Designing a minibinder for an Actinomycetes VOC domain-containing protein

How can a small protein grip a surface that mixes strand backbone, hydrophobic side chains and charges of both signs? That is the problem this Actinomycetes VOC domain-containing protein poses for an 83-residue minibinder. All structures and outcomes here are computer predictions, not laboratory measurements.

Target sequence: MTTLRLREIVLDCPEPRNLAEFYRRLLDWPYEPGHAEWDPDGDDWLVLVAPDDGPRLAFQRSAASPPPWSRDSTIGRVHLDVAVERLEDAHDAAVAAGARPISGTPEKDGHPADRFRVYADPAGHPFCLVQDVQ

Starting binder: SEDLDLVFEVIDQFELSDGNPVVRLRIRNKGSEVSLDVSFIAGPERQEKDGKEYAELELPVRLVDDDGNAEDKTVKFPVPLKQ

Predicted structure:
């Protein structure tokens, strides 16, 4: 009888180093030991680890691309949530780093959707910026 | 049988301006205090059971067993939607 445990959430992408660097800057998560060094034979598998020995995000080289991003292509898929203090500032930083907004344009009435916006990362995977109100 | 040591907790749910529900989930292995927060945008398709609606989440993961053997798979879960 075997119990299976989650080790990584896996993102397939054509260039794992490029995508891993996007998330490393966005999340400020270190690489798993040995993964920070560039590998000239192509980095086929890279892992970022949350600082508190937490969850892991893996980037796997794949010839298959995720579906083209659009509002419909993000439905039913898991979006990594990135908690931010100010959505407007984080939005500008994410777009400058290569993210593309998909949906969730903020509204003015303090509705929870005003604190939540969906993006595509450079490889087309969805993620969310979430502004928690304290 | 073979079970996943994985739990999901709904931590928030709201609607986008176009009416699509967003469910925020906290994912962790059973017995672990460490978790990952994710979001799931439900499309128009619904499954109904006992008067409750749910949508299917797909999560591509690497799982490990107690011996350290790894398996890549897409795990599917029903995600309950608020009434």
């Amino acid at each position: 009888m075997t119990t299976l445990r989650l080790r990584e959430i896996v993102l397939d992408c054509p260039e794992p180093r490029n995508l891993a660097e996007f998330y490393r800057r966005l999340l400020d998560w270190p690489y798993e030991p040995g993964h920070a060094e560039w590998d000239p034979d192509g980095d086929d598998w890279l892992v970022l680890v949350a600082p508190d020995d937490g969850p892991r995000l893996a980037f796997q080289r794949s010839a298959a691309s995720p579906p083209p991003w659009s509002r419909d292509s993000t439905i039913g898929r898991v979006h990594l949530d990135v908690a931010v203090e100010r959505l407007e500032d984080a939005h500008d930083a994410a777009v400058a780093a290569g993210a593309r907004p998909i949906s969730g344009t903020p509204e003015k009435d303090g509705h929870p959707a005003d604190r939540f916006r969906v993006y595509a990362d450079p490889a087309g995977h969805p993620f969310c910026l979430v502004q928690d109100v304290q | 049988s073979e079970d996943l040591d994985l739990v999901f907790e709904v931590i928030d749910q709201f609607e986008l301006s176009d009416g699509n529900p967003v469910v925020r989930l906290r994912i962790r292995n059973k017995g672990s205090e460490v978790s990952l927060d994710v979001s799931f945008i439900a499309g128009p398709e619904r499954q109904e059971k006992d008067g409750k609606e749910y949508a299917e989440l797909e999560l591509p993961v690497r799982l490990v067993d107690d011996d350290g053997n790894a398996e890549d798979k897409t795990v599917k879960f029903p995600v309950p939607l608020k009434q």

Each binder mutant is built on, and compared with, the best design so far. Mutations carry forward only where stated.

1. What does V34K do to a loop position that rests against target G54? Prediction: Binding is expected to be much stronger. The lysine keeps that contact and reaches target D52, so its positive charge probably suits this acidic loop. V34K is kept.

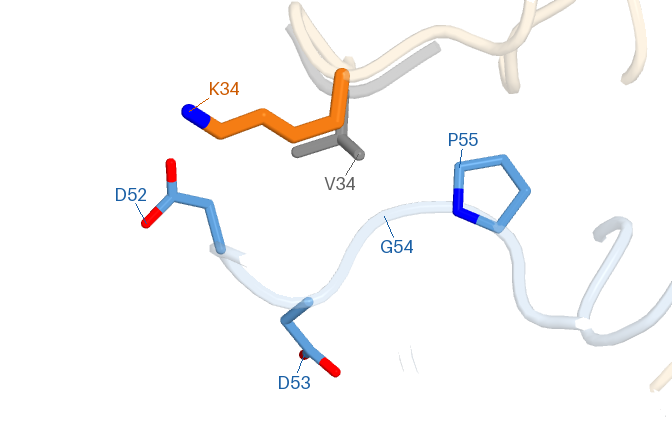
V34K beside target D52, D53, G54 and P55, with the old side chain gray, the new one orange and target residues blue. Throughout, dashed lines are the polar contacts of just the one model drawn; the text counts only contacts that most of the models share.

2. What follows from V38Y+S39F+L57F+P60W? Binder V38 and L57 touch target V78, S39 hydrogen-bonds to target H79 and D81, and P60 pairs with the backbone of target V10. Prediction: The mutant is far inferior by the score. No reliable arrangement of the complex emerges; four new aromatic rings may crowd the paired strands.

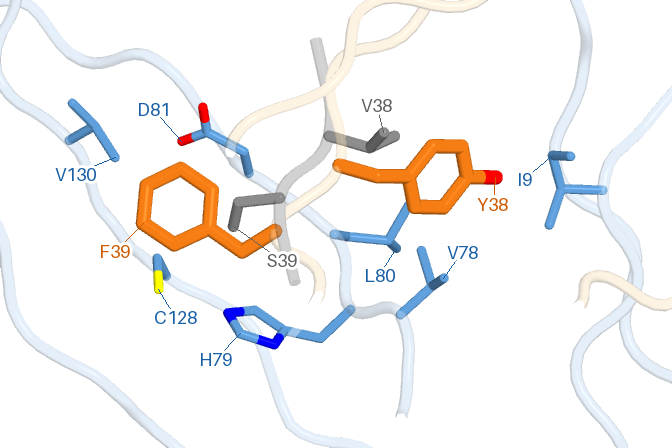
S39F and V38Y near target V78, H79, L80 and D81.

3. How does E2L+R24T+N29D+S39T fare? Binder E2 touches target L4, N29 bonds to the backbone of target L6, and R24 and S39 both engage target D81. Prediction: Modelled binding is much weaker. The binder cannot be placed with confidence, perhaps because several polar anchors change together.

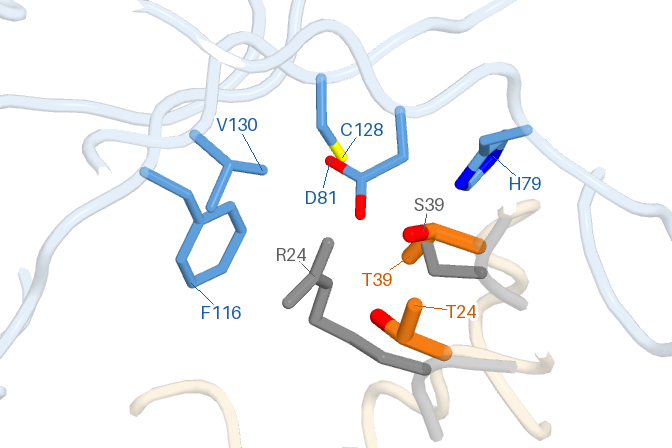
S39T and R24T near target H79, D81, F116 and V130.

4. What about S39A+E58Q? The serine side chain bonds to target D81 and touches F116, while the glutamate's backbone pairs with target G76 and V78. Prediction: The pair is expected to destabilize the complex greatly. Both positions keep their backbone bonds, but alanine loses the serine's side-chain contacts. The missing hydroxyl is the likeliest cause, although E58Q may contribute.

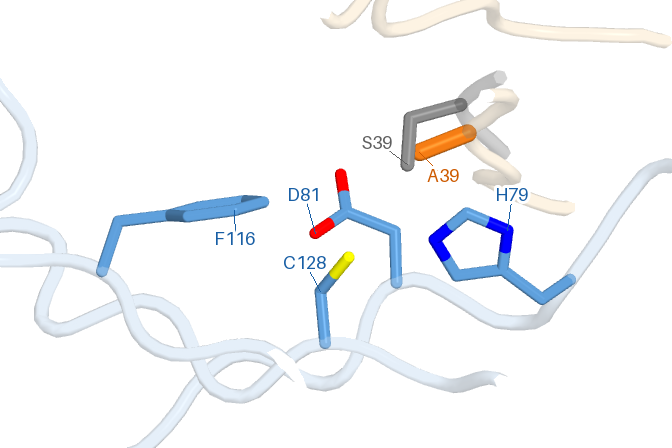
S39A beside target H79, D81, F116 and C128.

5. How does D3E+F14L+S35L+E56R compare? Binder D3 pairs with target T2 and L4, and F14 lies against target P112, A113 and F116; the other two hardly reach the target. Prediction: Computed binding is weaker. Binder E3 loses the bond to target T2, and L14 retains only target F116. Either loss could matter.

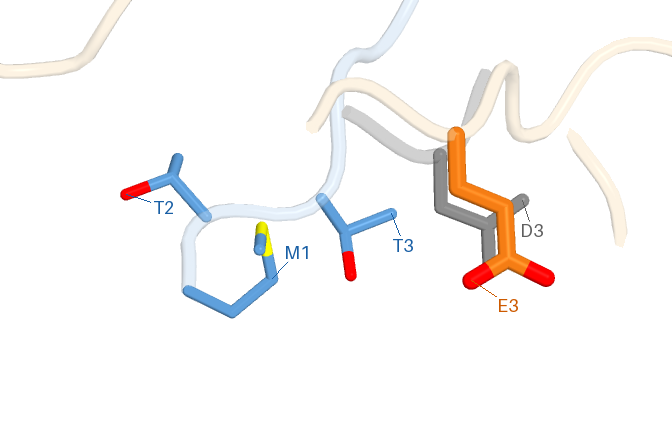
D3E beside target M1, T2 and T3.

6. What happens with A42I+L57V, where the alanine grazes target I75 and the leucine touches target V78? Prediction: The mutant is superior by the score. Neither new side chain makes much contact, but binder F40 now reaches target R77 and V78, suggesting that the neighborhood settles differently. Both mutations are kept.

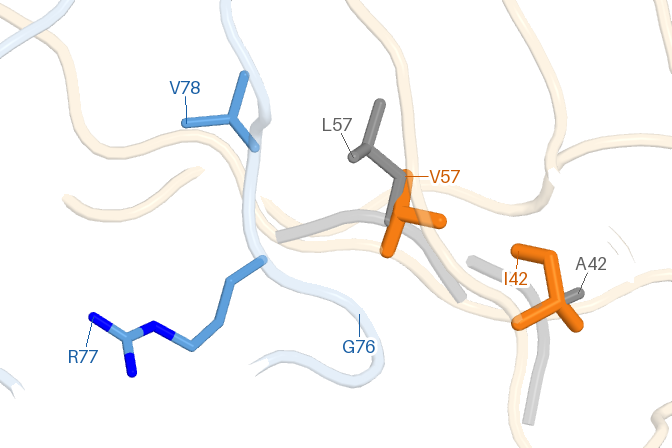
L57V and A42I with target G76, R77 and V78.

7. What does S39H do to the strand serine that bonds to target H79 and D81? Prediction: It is expected to weaken binding. Histidine still bonds to both and adds contact with target F116 and C128, while binder R24 loses target V130. The ring may be crowding its neighbors.

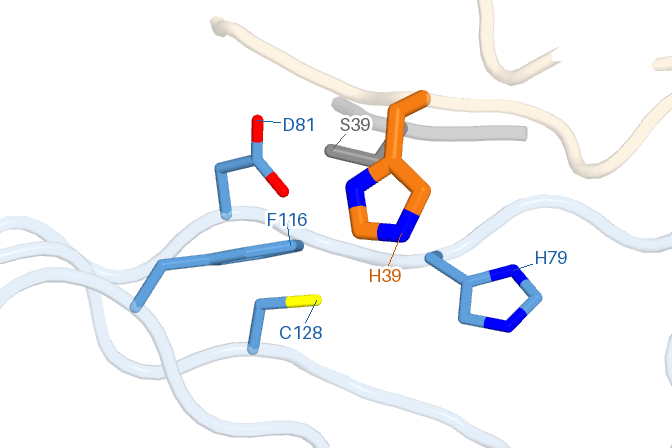
S39H among target H79, D81, F116 and C128.

8. What comes of N29R+F40Y? The asparagine bonds to the backbone of target L6, and the phenylalanine lies along target G76, R77 and V78. Prediction: Modelled binding is far weaker. With no dependable pose, contacts cannot show how each mutation contributes.

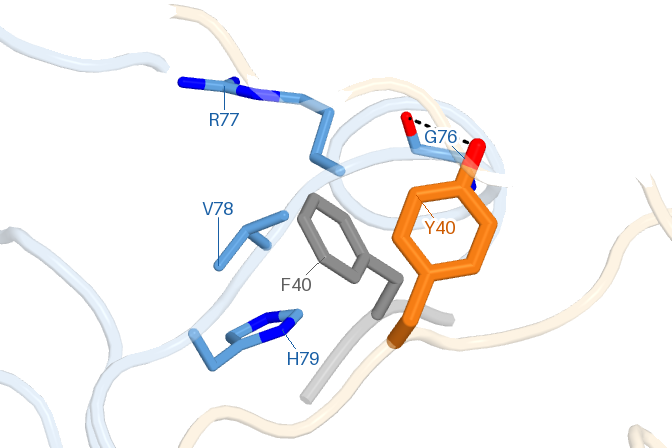
F40Y beside target G76, R77, V78 and H79.

9. How does F14Y+L36M fare? The phenylalanine touches target P106, H111 and F116, and the leucine sits among target I9, W29, P55 and L80. Prediction: Computed binding is about the same. Tyrosine keeps only target F116, while methionine trades target L80 for L57. This hydrophobic patch seems to accept methionine, though the two effects could cancel.

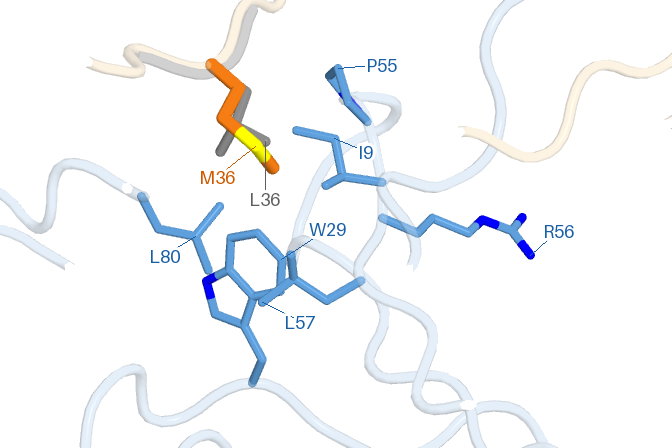
L36M among target I9, W29, P55, L57 and L80.

10. What about L4P+V64E, in strand positions that touch target L4 and R7, respectively? Prediction: The mutant is inferior by the score. Glutamate gains a salt bridge to target R7, but binder D3 loses its backbone bond to target L4. Proline may distort the first strand enough to outweigh the new charge pair.

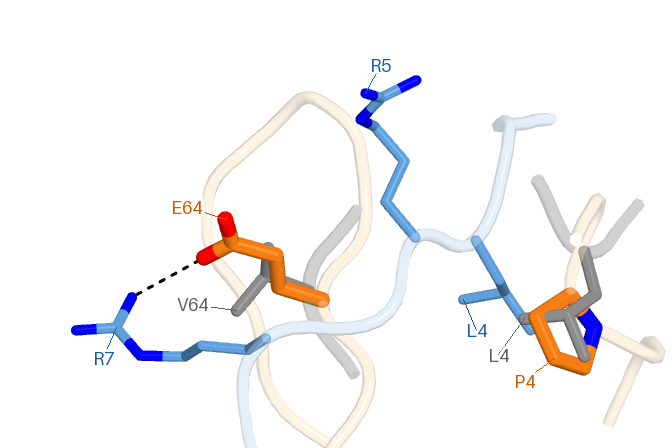
V64E and L4P near target L4, R5 and R7.

11. What does N29R do alone, replacing a residue that touches target R5 and bonds to the L6 backbone? Prediction: It is expected to destabilize the complex. Arginine gives up those contacts and only brushes target D53, probably being too long for the original site. The larger drop in mutant 8 suggests that F40Y added harm there.

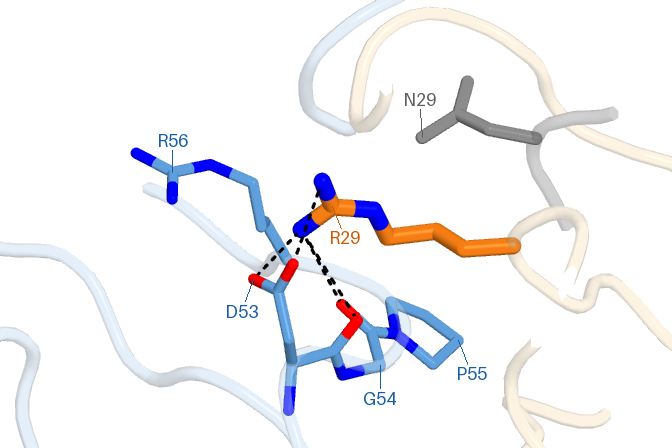
N29R near target D53, G54, P55 and R56, with the old binder laid onto the new pose.

12. What follows from L6V+D12H+L36M+D72N? Binder L6 touches target L6, and binder L36 occupies the hydrophobic patch; the aspartates graze target H111 and Q60, respectively. Prediction: The set is expected to strengthen binding. Histidine bonds to target D114, and asparagine bonds to target Q60 and touches W45. Valine keeps its contact, and methionine again reaches target L57. The new hydrogen bonds may explain the gain, but no mutation is isolated. All four are kept.

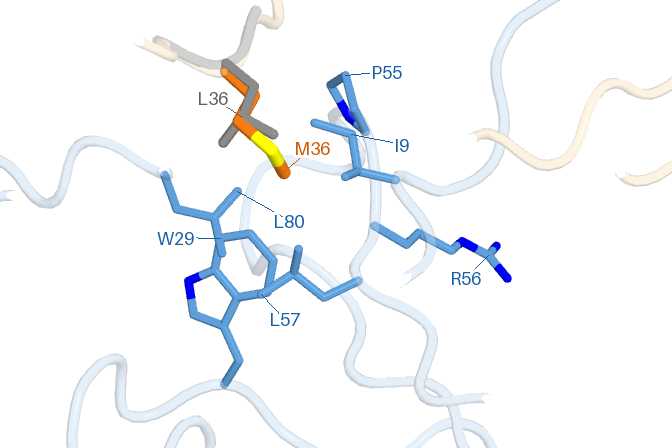
L36M with target I9, W29, P55, L57 and L80.

13. How does S1Q+N29L+D37H+R62K compare? The first three positions hydrogen-bond to target T2, L6 and D81, respectively, and the arginine lies against target E8 and W45. Prediction: Modelled binding is much weaker. The binder's placement is uncertain. Leucine cannot supply the asparagine's side-chain hydrogen bond, which is one possible cause.

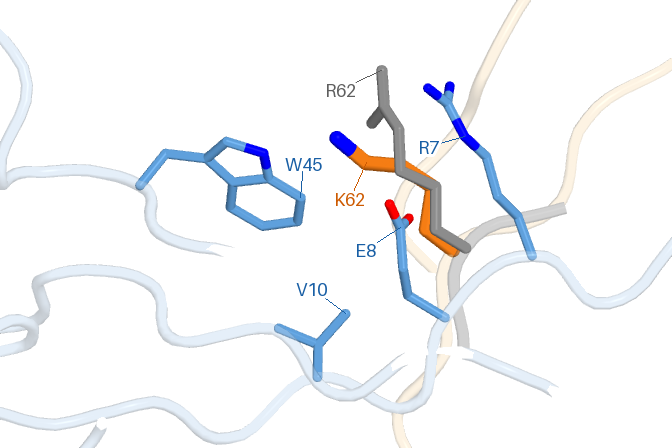
R62K beside target R7, E8, V10 and W45.

14. What happens with M36R+V57L, where methionine fills the hydrophobic patch and valine has no lasting target contact? Prediction: The mutant is roughly level by the score. Arginine still touches target I9, W29 and P55 and adds a salt bridge to D52, while leucine finds no steady partner. The cost of partly burying a charge may offset the new bridge.

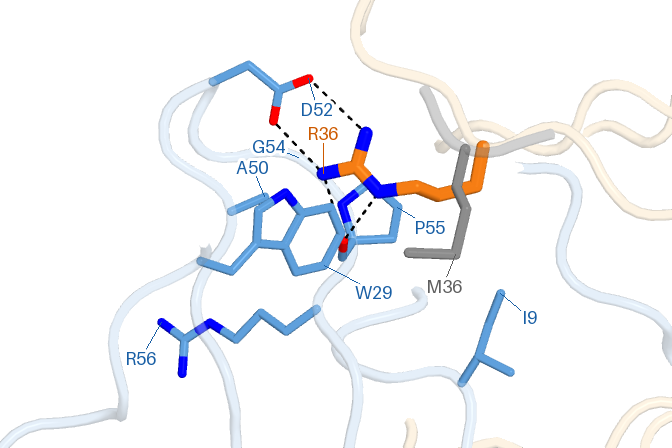
M36R among target I9, W29, D52 and P55.

15. What does N29D do alone, given the asparagine's bond to the target L6 backbone? Prediction: It is expected to weaken binding greatly. Aspartate still touches target R5 and L6, but the bond disappears, as do the backbone bonds from binder D3 and D5 to target L4. The site probably needs the amide's hydrogen-bond donor, which aspartate lacks.

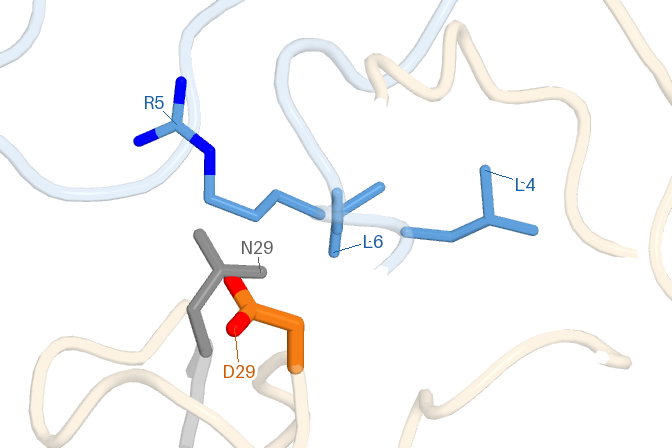
N29D beside target L4, R5 and L6.

16. What about V64I, where valine pairs with the backbone of target R5 and touches R7? Prediction: Computed binding is essentially unchanged. Isoleucine keeps both interactions and adds packing against target R5, which apparently counts for little.

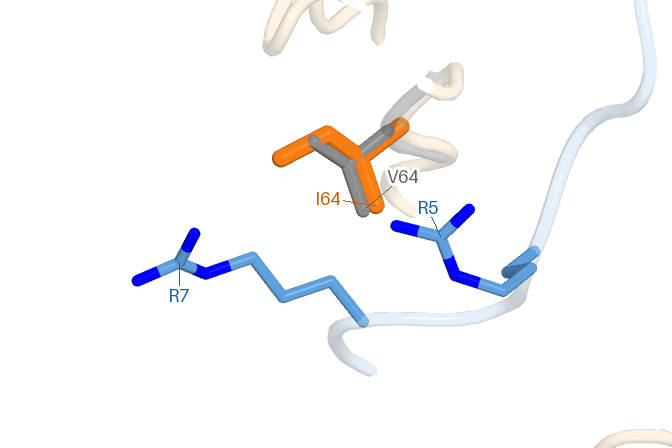
V64I beside target R5 and R7.

17. How does I41V+L63D fare? The isoleucine touches target I75 and H79, and the leucine nestles against target L4 and L6. Prediction: The mutant is far inferior by the score. No trustworthy pose results. Placing a charge against two leucines is the likelier cause, though I41V is not tested alone.

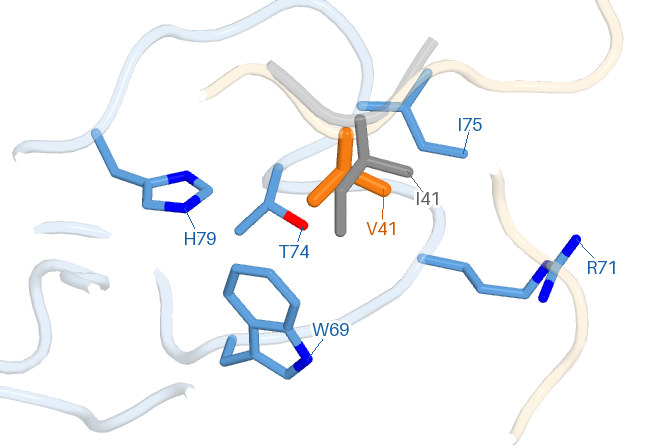
I41V near target W69, R71, T74, I75 and H79.

18. What does S1F do to the terminal serine, which pairs with the backbone of target T2? Prediction: Modelled binding is weaker. Phenylalanine loses that bond and finds no lasting contact, so its bulk may unsettle the chain end.

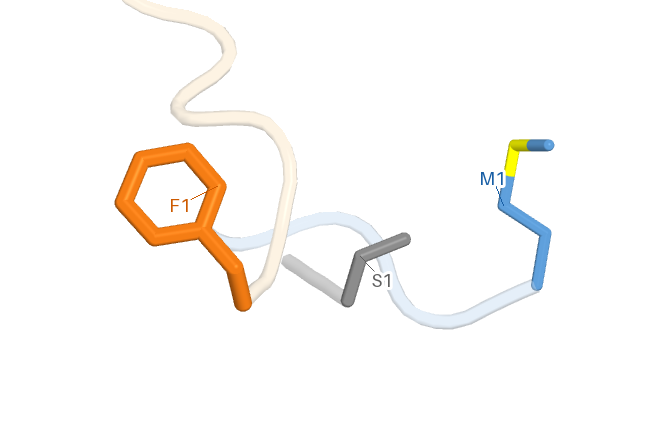
S1F beside target M1.

The best design overall is mutant 12, which carries L6V+D12H+V34K+L36M+A42I+L57V+D72N. Its interface is confidently modelled, and its predicted binding is much stronger than that of the starting binder.

Final binder: SEDLDVVFEVIHQFELSDGNPVVRLRIRNKGSEKSMDVSFIIGPERQEKDGKEYAEVELPVRLVDDDGNAENKTVKFPVPLKQ

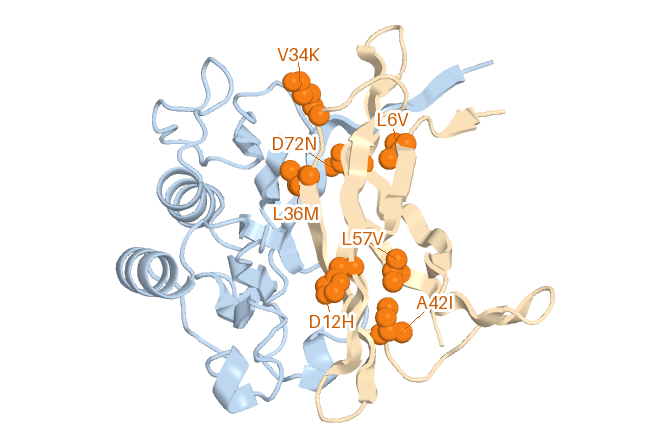
The final complex, with the target pale blue, the binder pale orange and side chains that differ from the start as orange spheres.

What does this target want from a binder? The predictions favor backbone pairing: binder residues 1–5 with target T2 and L4, residues 37–41 with target G76 to D81, and residues 60–64 with target R5 to V10. They also favor compact hydrogen-bonding side chains, namely asparagine at 29 for the target L6 backbone and serine at 39 for target D81, which binder R24 also engages. Lysine at 34 suits the target's acidic loop.

The favored design keeps hydrophobic residues at 36, 38, 40, 41 and 63, although 36 appears to tolerate a long arginine, and polar residues at 12 and 72 may add useful bonds. The predictions argue against a charge at 29 and a ring at 1 or 39. Less certainly, because these mutations came in groups, they also disfavor proline at 4, alanine at 39, tyrosine at 40, aspartate at 63 and several added aromatics along the paired strands.